# How a nanobody meets a bacterial HEPN domain

A phenylalanine sits on a loop of the target, a bacterial HEPN domain-containing protein, and all three binding loops (CDRs) of the starting nanobody gather around its ring.

Target sequence: MRTPEQVKWDFVQQWRDKARKDLAAGAVLLKEEFEDYDNVGFHAQQAAEKFIKAFLVRHQIEFPKSHDIALLRQLVARVDSRLAEKLAIADALTPYGVEFRYPGDLPAVSQGDGEKALRLAQQTRDLIMESLKSYLDAGRPGGGEPGKK

Starting nanobody: QVQLVESGGGLVQAGDSLTLSCAASGRTSSILTMGWFRQHPGKEREFVASIFLSAGITYYADSVKGRFTISRDDVKNMVYLQMNSLKPEDTAVYYCAAFIEGSGSGRRRLIAYWGQGTQVTVSS

Folding the sequences together gives this model.
Amino acid sequence: MRTPEQVKWDFVQQWRDKARKDLAAGAVLLKEEFEDYDNVGFHAQQAAEKFIKAFLVRHQIEFPKSHDIALLRQLVARVDSRLAEKLAIADALTPYGVEFRYPGDLPAVSQGDGEKALRLAQQTRDLIMESLKSYLDAGRPGGGEPGKK
Amino acid sequence: QVQLVESGGGLVQAGDSLTLSCAASGRTSSILTMGWFRQHPGKEREFVASIFLSAGITYYADSVKGRFTISRDDVKNMVYLQMNSLKPEDTAVYYCAAFIEGSGSGRRRLIAYWGQGTQVTVSS
Repeated sequence: MRTPEQVKWDFVQQWRDKARKDLAAGAVLLKEEFEDYDNVGFHAQQAAEKFIKAFLVRHQIEFPKSHDIALLRQLVARVDSRLAEKLAIADALTPYGVEFRYPGDLPAVSQGDGEKALRLAQQTRDLIMESLKSYLDAGRPGGGEPGKK
Repeated sequence: QVQLVESGGGLVQAGDSLTLSCAASGRTSSILTMGWFRQHPGKEREFVASIFLSAGITYYADSVKGRFTISRDDVKNMVYLQMNSLKPEDTAVYYCAAFIEGSGSGRRRLIAYWGQGTQVTVSS
């Protein structure tokens, strides 16, 4: 039986790990000759969202199922308004998380747009990981493997 | 669940300015983005401008960049389209739209709500 603190630790790491996978996927797609820069942007948005959710889980803040980065960032402000201000760079990623029904709702995503989206997601990663450093460096609460009891 | 009412259309001369307004009511807190589309006679609706409400991020069709500006008033639940340097090719029915996130995993589809449209006619 895991303690509440162990469950929280595990979820923070799960969100972080999923976010890292999205960054890797975006980086691979950016280099492919398919020119699939819409999906580079999507993975960048997903990475930023999941890093922010790792922070929210660390601080026990509930969040909706939404791709709206600014909404999630407002939740960060409940704990750390300075971090929330720095995360404003990620607001530009929200459009990549949604699909318009009408052609031409958004301009076509260029290679440069995809590169910028990944940079913004990487900056979001760095801000979140710095904020989580002391928590993660302390190690798993109880010091052990899950399921002992 | 969302109702939209456009106003401000009319007949103007080339080079004039015009401001369209869109009032949103109902479940307005669920709206992710709002925008303007237009429909020329016998053609499909085309995108004009949009704004993501929480962050204020805007997009414009190439044909209107530099001439049109979308803005919002969060207190009044209003979205505006300022149209400057109007051309005869801007003649169309202009529709306000509001988009709410749908359900599901992955990239989410947006659910659209439309106004009734307002006519803009630009004479040469």

All structures, and all verdicts on binding, are computed rather than measured. Numbering runs sequentially along each chain, with no antibody scheme. Every mutation is made in the template, meaning the best binder so far.

## CDR1 and CDR2 near target Val98 and Phe100

Should I expect T33I to boost binding?

Prediction: No, expect a decline. In CDR1, binder Thr33 rests against that phenylalanine, target Phe100. With isoleucine, the nanobody cannot be placed reliably. The bulkier side chain may crowd the ring, and the starting design remains the template.

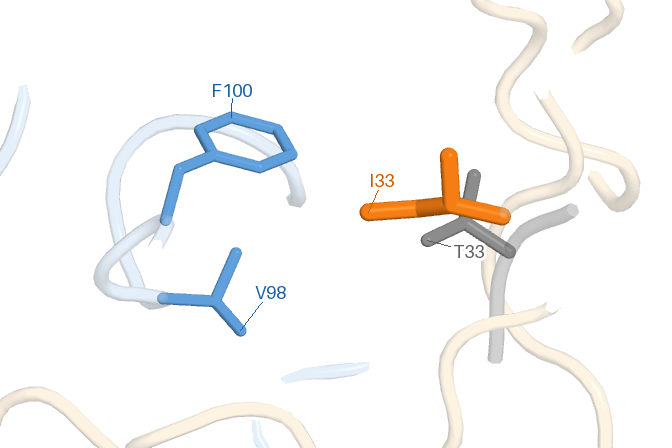
T33I beside target Val98 and Phe100, with the old side chain gray, the new one orange and target residues blue. The close-ups each come from a single predicted structure, whose polar contacts are dashed; only those that persist from model to model count as bonds in the text.

Is S29F/F52Y tolerated without loss of affinity?

Prediction: Yes, and computed affinity even improves greatly. Binder position 29, in CDR1, makes no lasting target contact before or after. In CDR2, Phe52 touches target Thr94, Pro95, Val98 and Phe100, whereas Tyr52 keeps only Thr94 and Pro95. These contacts do not explain the gain, and neither mutation can be credited alone. This mutant becomes the template.

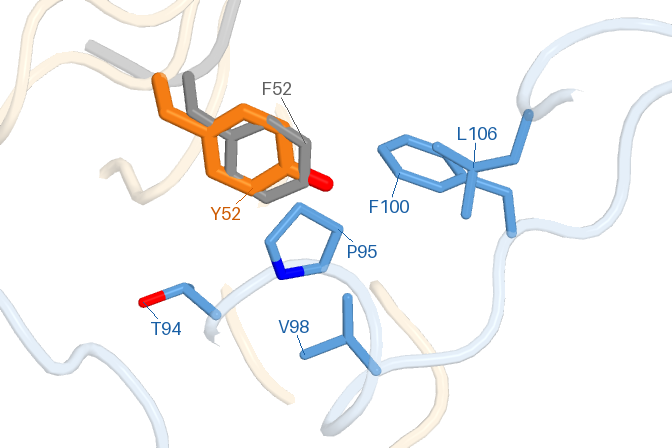
F52Y among target Thr94, Pro95, Val98 and Phe100.

Can you say whether L32M raises binding?

Prediction: It doesn't; modelled binding is about flat. Binder Met32 lies against target Asp68 and Val98, just as leucine does, so a similarly sized nonpolar chain seems to serve equally well. The template keeps Leu32.

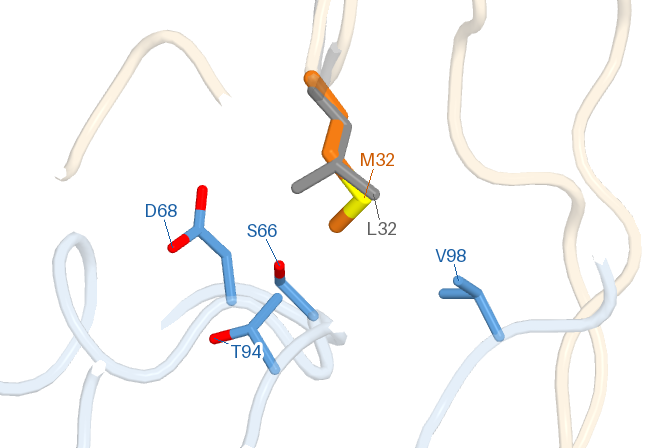
L32M near target Ser66, Asp68, Thr94 and Val98.

## Around the target's His67 and Phe100 loops

What does F99I/E101Q do to the strength of the complex?

Prediction: It should weaken it greatly. In CDR3, binder Phe99 leans on target Phe100, while binder Glu101 hydrogen-bonds to target Ser66 and the His67 backbone. The mutant has no dependable placement and is set aside. Losing the ring, or trading a charged hydrogen-bond acceptor for a neutral amide, could be responsible.

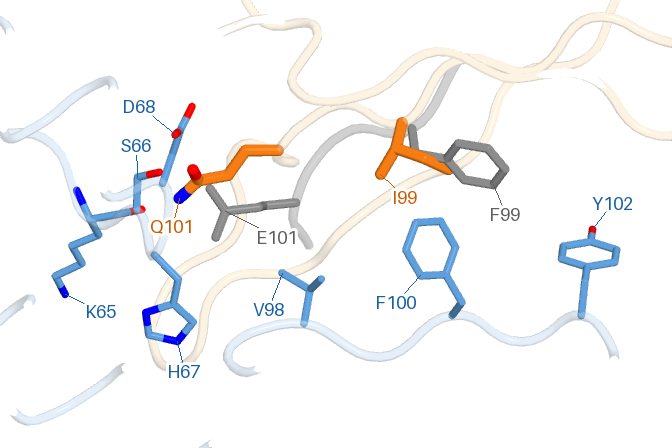
F99I/E101Q laid onto the template's pose, near target Ser66, His67 and Phe100.

If you tried T33V/Y52L, what would you anticipate for binding?

Prediction: A steep decline is expected. Binder Thr33 meets target Phe100 and binder Tyr52 covers target Thr94 and Pro95, but the mutant's contacts are uncertain. Valine removes a hydroxyl, and leucine removes the flat aromatic face that often suits proline. Either loss may matter, and the template stands.

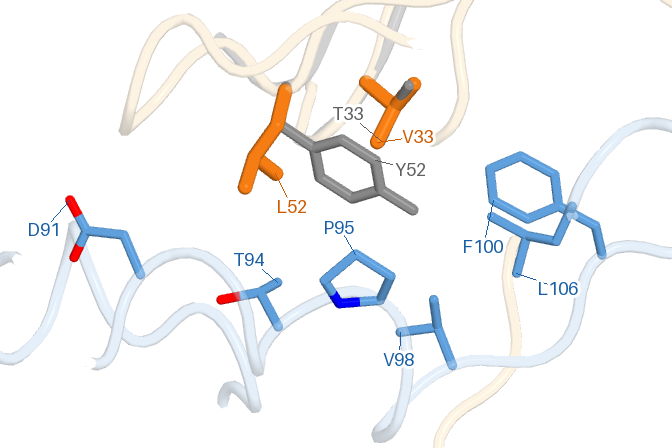
T33V/Y52L overlaid on the template's pose, with target Thr94, Pro95 and Phe100.

Can you tell me if L110I compromises binding?

Prediction: Yes, modelled binding is badly compromised. Binder Leu110, in CDR3, nestles against target Val98 and Phe100, and with isoleucine no convincing complex emerges. Since the side chains differ only in branching, shape probably matters here beyond hydrophobicity. Leu110 stays.

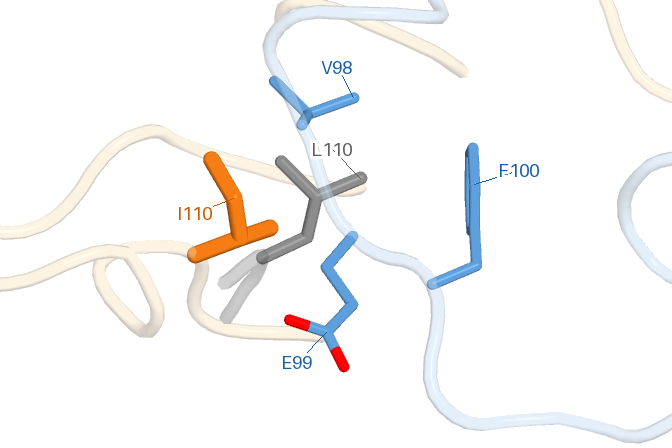
L110I laid onto the template's pose, beside target Val98, Glu99 and Phe100.

Should I expect A55K/F99W to boost binding?

Prediction: No, expect a large decline. Binder Ala55, in CDR2, touches target Asp91, and binder Phe99 touches target Phe100. Lysine could in principle pair with the aspartate, but the mutant's position is too uncertain to show that. Either larger side chain might overfill its space, and neither is kept.

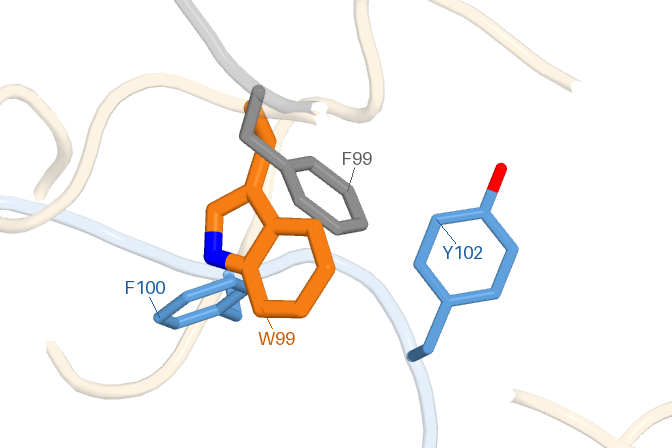
F99W superimposed on the template's pose, near target Phe100 and Tyr102.

Is E101P/R108Y tolerated without loss of affinity?

Prediction: No, much of the computed affinity is lost. Binder Arg108, in CDR3, lies against target His67, hydrogen-bonds to the backbone of target Lys65, and pairs main chain to main chain with target Gly97 and Glu99. Tyrosine lacks arginine's reach, while proline cannot reproduce binder Glu101's hydrogen bonds and may bend the loop. The mutant finds no clear seat and is dropped.

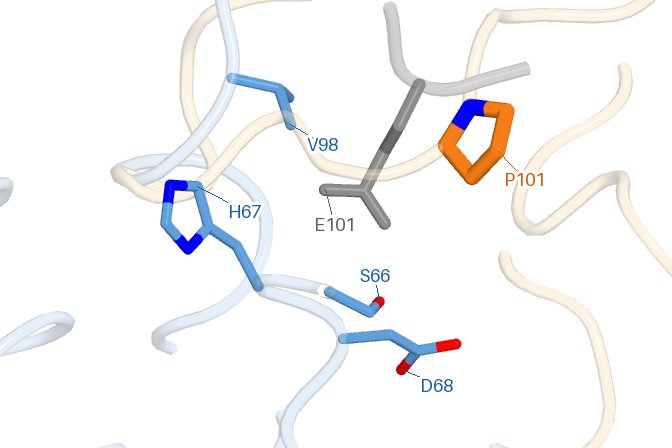
E101P laid onto the template's pose, by target Ser66, His67 and Asp68.

Would you say F99Y/G106K raises binding?

Prediction: It doesn't; it sharply lowers modelled binding. Binder Gly106 hydrogen-bonds through its backbone to target His67, in a CDR3 conformation that may need glycine's flexibility. Tyrosine adds a hydroxyl to the binder ring that meets target Phe100. The new contacts are unresolved, so either mutation could be the cause, and the template is unchanged.

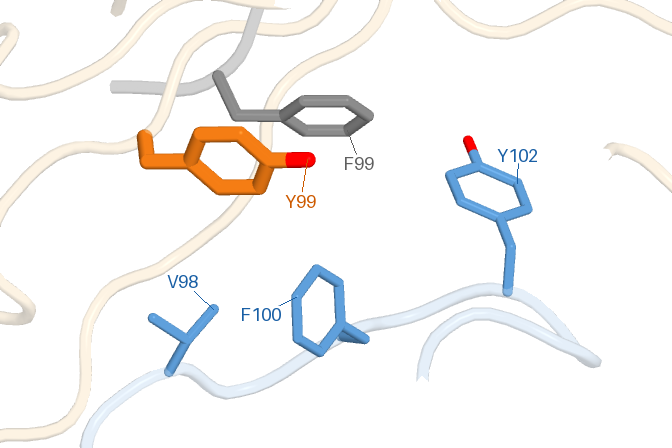
F99Y with target Val98, Phe100 and Tyr102.

What does R108Y alone do to the strength of the complex?

Prediction: It is expected to weaken it severely. This mutation is enough to leave the binding mode undefined, even with binder Glu101 intact. A rigid, neutral ring probably cannot both lie along target His67 and reach the Lys65 backbone, as arginine does. The template retains Arg108.

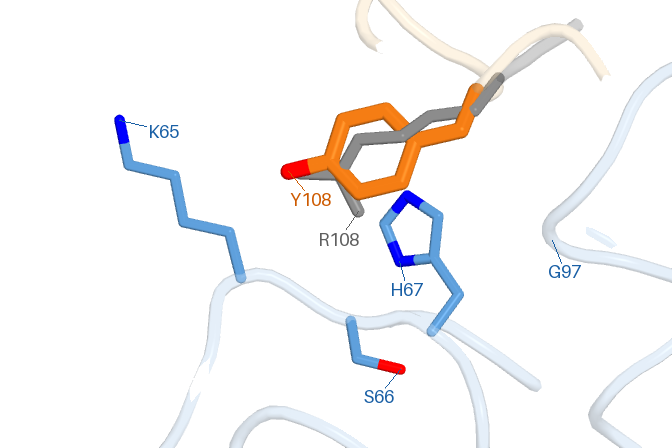
R108Y near target Lys65, Ser66, His67 and Gly97.

What outcome would you anticipate from L110H/A112P?

Prediction: A large decline in computed binding. Binder Leu110 sits on target Val98 and Phe100, while binder Ala112 only grazes target Tyr102. No trustworthy arrangement appears for the mutant. Histidine may be too polar or the wrong shape for that patch, or proline may distort the end of CDR3. Neither is carried forward.

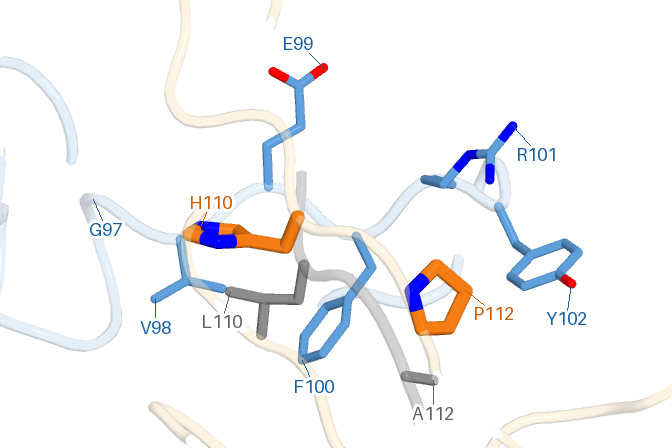
L110H/A112P alongside target Val98, Phe100 and Tyr102.

## CDR2 along the target's helices, and the CDR3 arginines

Does I57Y/R109M compromise binding?

Prediction: Yes, binding is expected to suffer greatly. Binder Ile57 fits against target Asp91 and Ala92, and binder Arg109 lies near the likewise positive target Arg101. Methionine should relieve that repulsion, yet the mutant docks unconvincingly and is discarded. Tyrosine may be too bulky for the helix surface, though the two effects cannot be separated.

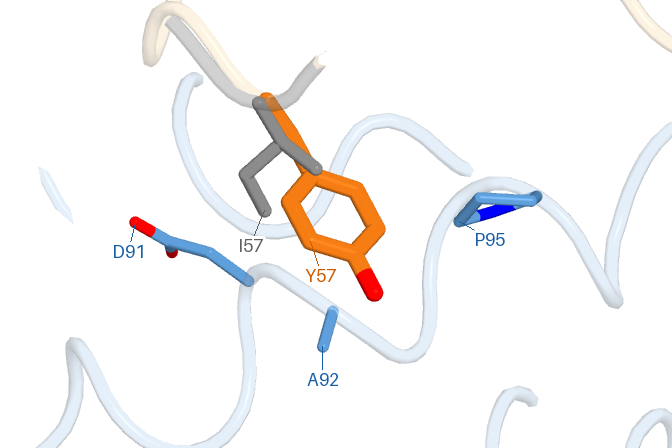
I57Y overlaid on the template's pose, against target Asp91, Ala92 and Pro95.

Should I expect Y52M/R108F to boost binding?

Prediction: No, expect a steep drop. Methionine removes the binder's ring from target Thr94 and Pro95, and phenylalanine has no side-chain donor for the target Lys65 backbone. Where the mutant sits is unclear. The result echoes R108Y, although Y52M may contribute, and the template holds.

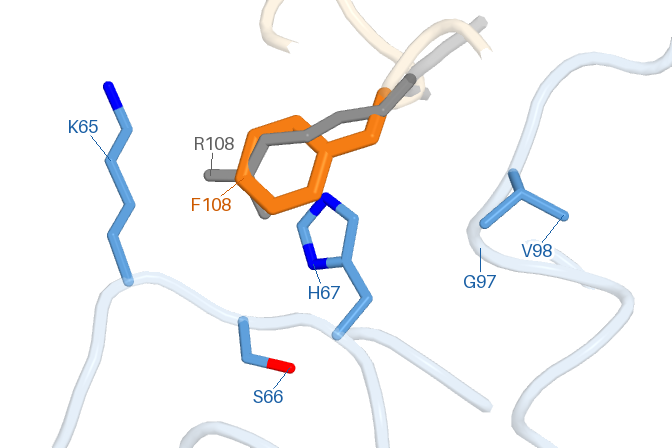
R108F beside target Lys65, His67 and Gly97.

Is Y59W tolerated without loss of affinity?

Prediction: No, computed affinity falls heavily. Binder Tyr59 rests on target Pro95, while the tryptophan mutant yields no reliable complex. The wider double ring may not fit beside the proline, so Tyr59 remains.

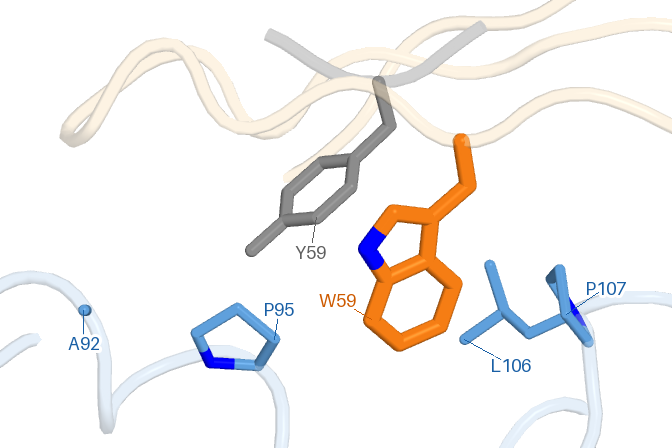
Y59W near target Ala92, Pro95, Leu106 and Pro107.

Can you say whether S54R raises binding?

Prediction: It does, by a large computed margin. Binder Ser54 hydrogen-bonds to target Asp68 and touches target Ala70. Arg54 instead forms a salt bridge with Asp68 and lies against target Leu71. Elsewhere, binder Arg107 gains contact with target Gly97, and binder Ile57 loses target Asp91. Charge pairing, helped by packing of the long side chain, plausibly explains the gain. This mutant becomes the template.

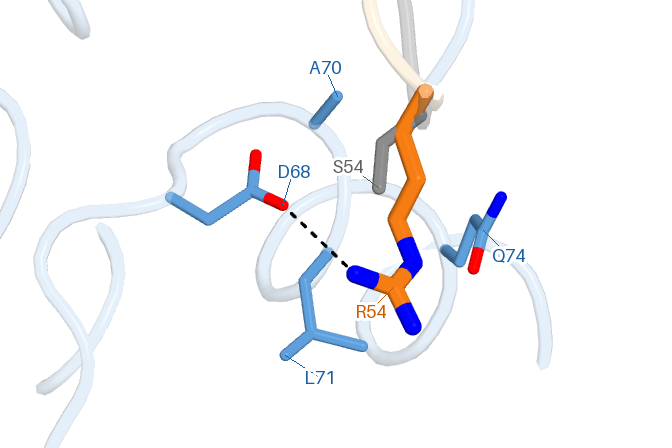
S54R with target Asp68, Ala70, Leu71 and Gln74.

## The whole interface

The best design carries S29F/F52Y/S54R. Its interface is modelled with confidence, and it is predicted to bind far better than the start.

Final nanobody: QVQLVESGGGLVQAGDSLTLSCAASGRTFSILTMGWFRQHPGKEREFVASIYLRAGITYYADSVKGRFTISRDDVKNMVYLQMNSLKPEDTAVYYCAAFIEGSGSGRRRLIAYWGQGTQVTVSS

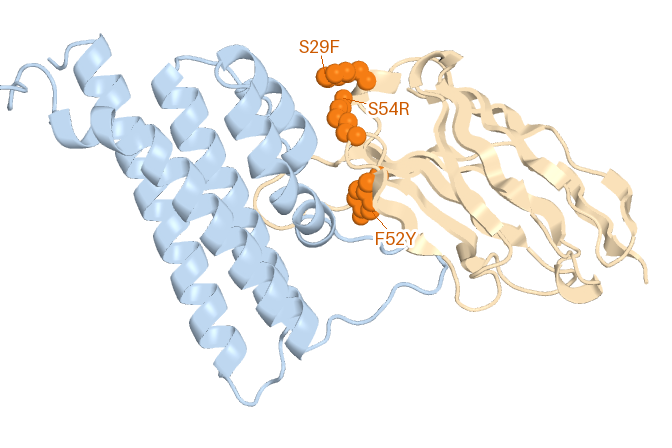
The final complex, with the target pale blue, the binder pale orange and the S29F/F52Y/S54R side chains as orange spheres.

In the binder's CDR2, the predictions favor a long, positive side chain at position 54, facing target Asp68, and tyrosines at 52 and 59 around target Pro95. The gain with Tyr52 is seen only together with Phe29. In CDR1, position 32 accepts leucine or methionine, while 33 does better as threonine than isoleucine.

In CDR3, they favor keeping Arg108 against target Lys65 and His67, and Leu110 on target Val98 and Phe100. The binder's aromatic Phe99, acidic Glu101 and flexible Gly106 also look worth keeping, though that evidence comes from double mutants. Binder Arg107, reaching target Asn39 and Phe42, is well connected but untested.

The predictions argue against an aromatic ring at binder position 108, isoleucine at 110 and tryptophan at 59. At these closely fitted spots, even a seemingly conservative swap can be costly.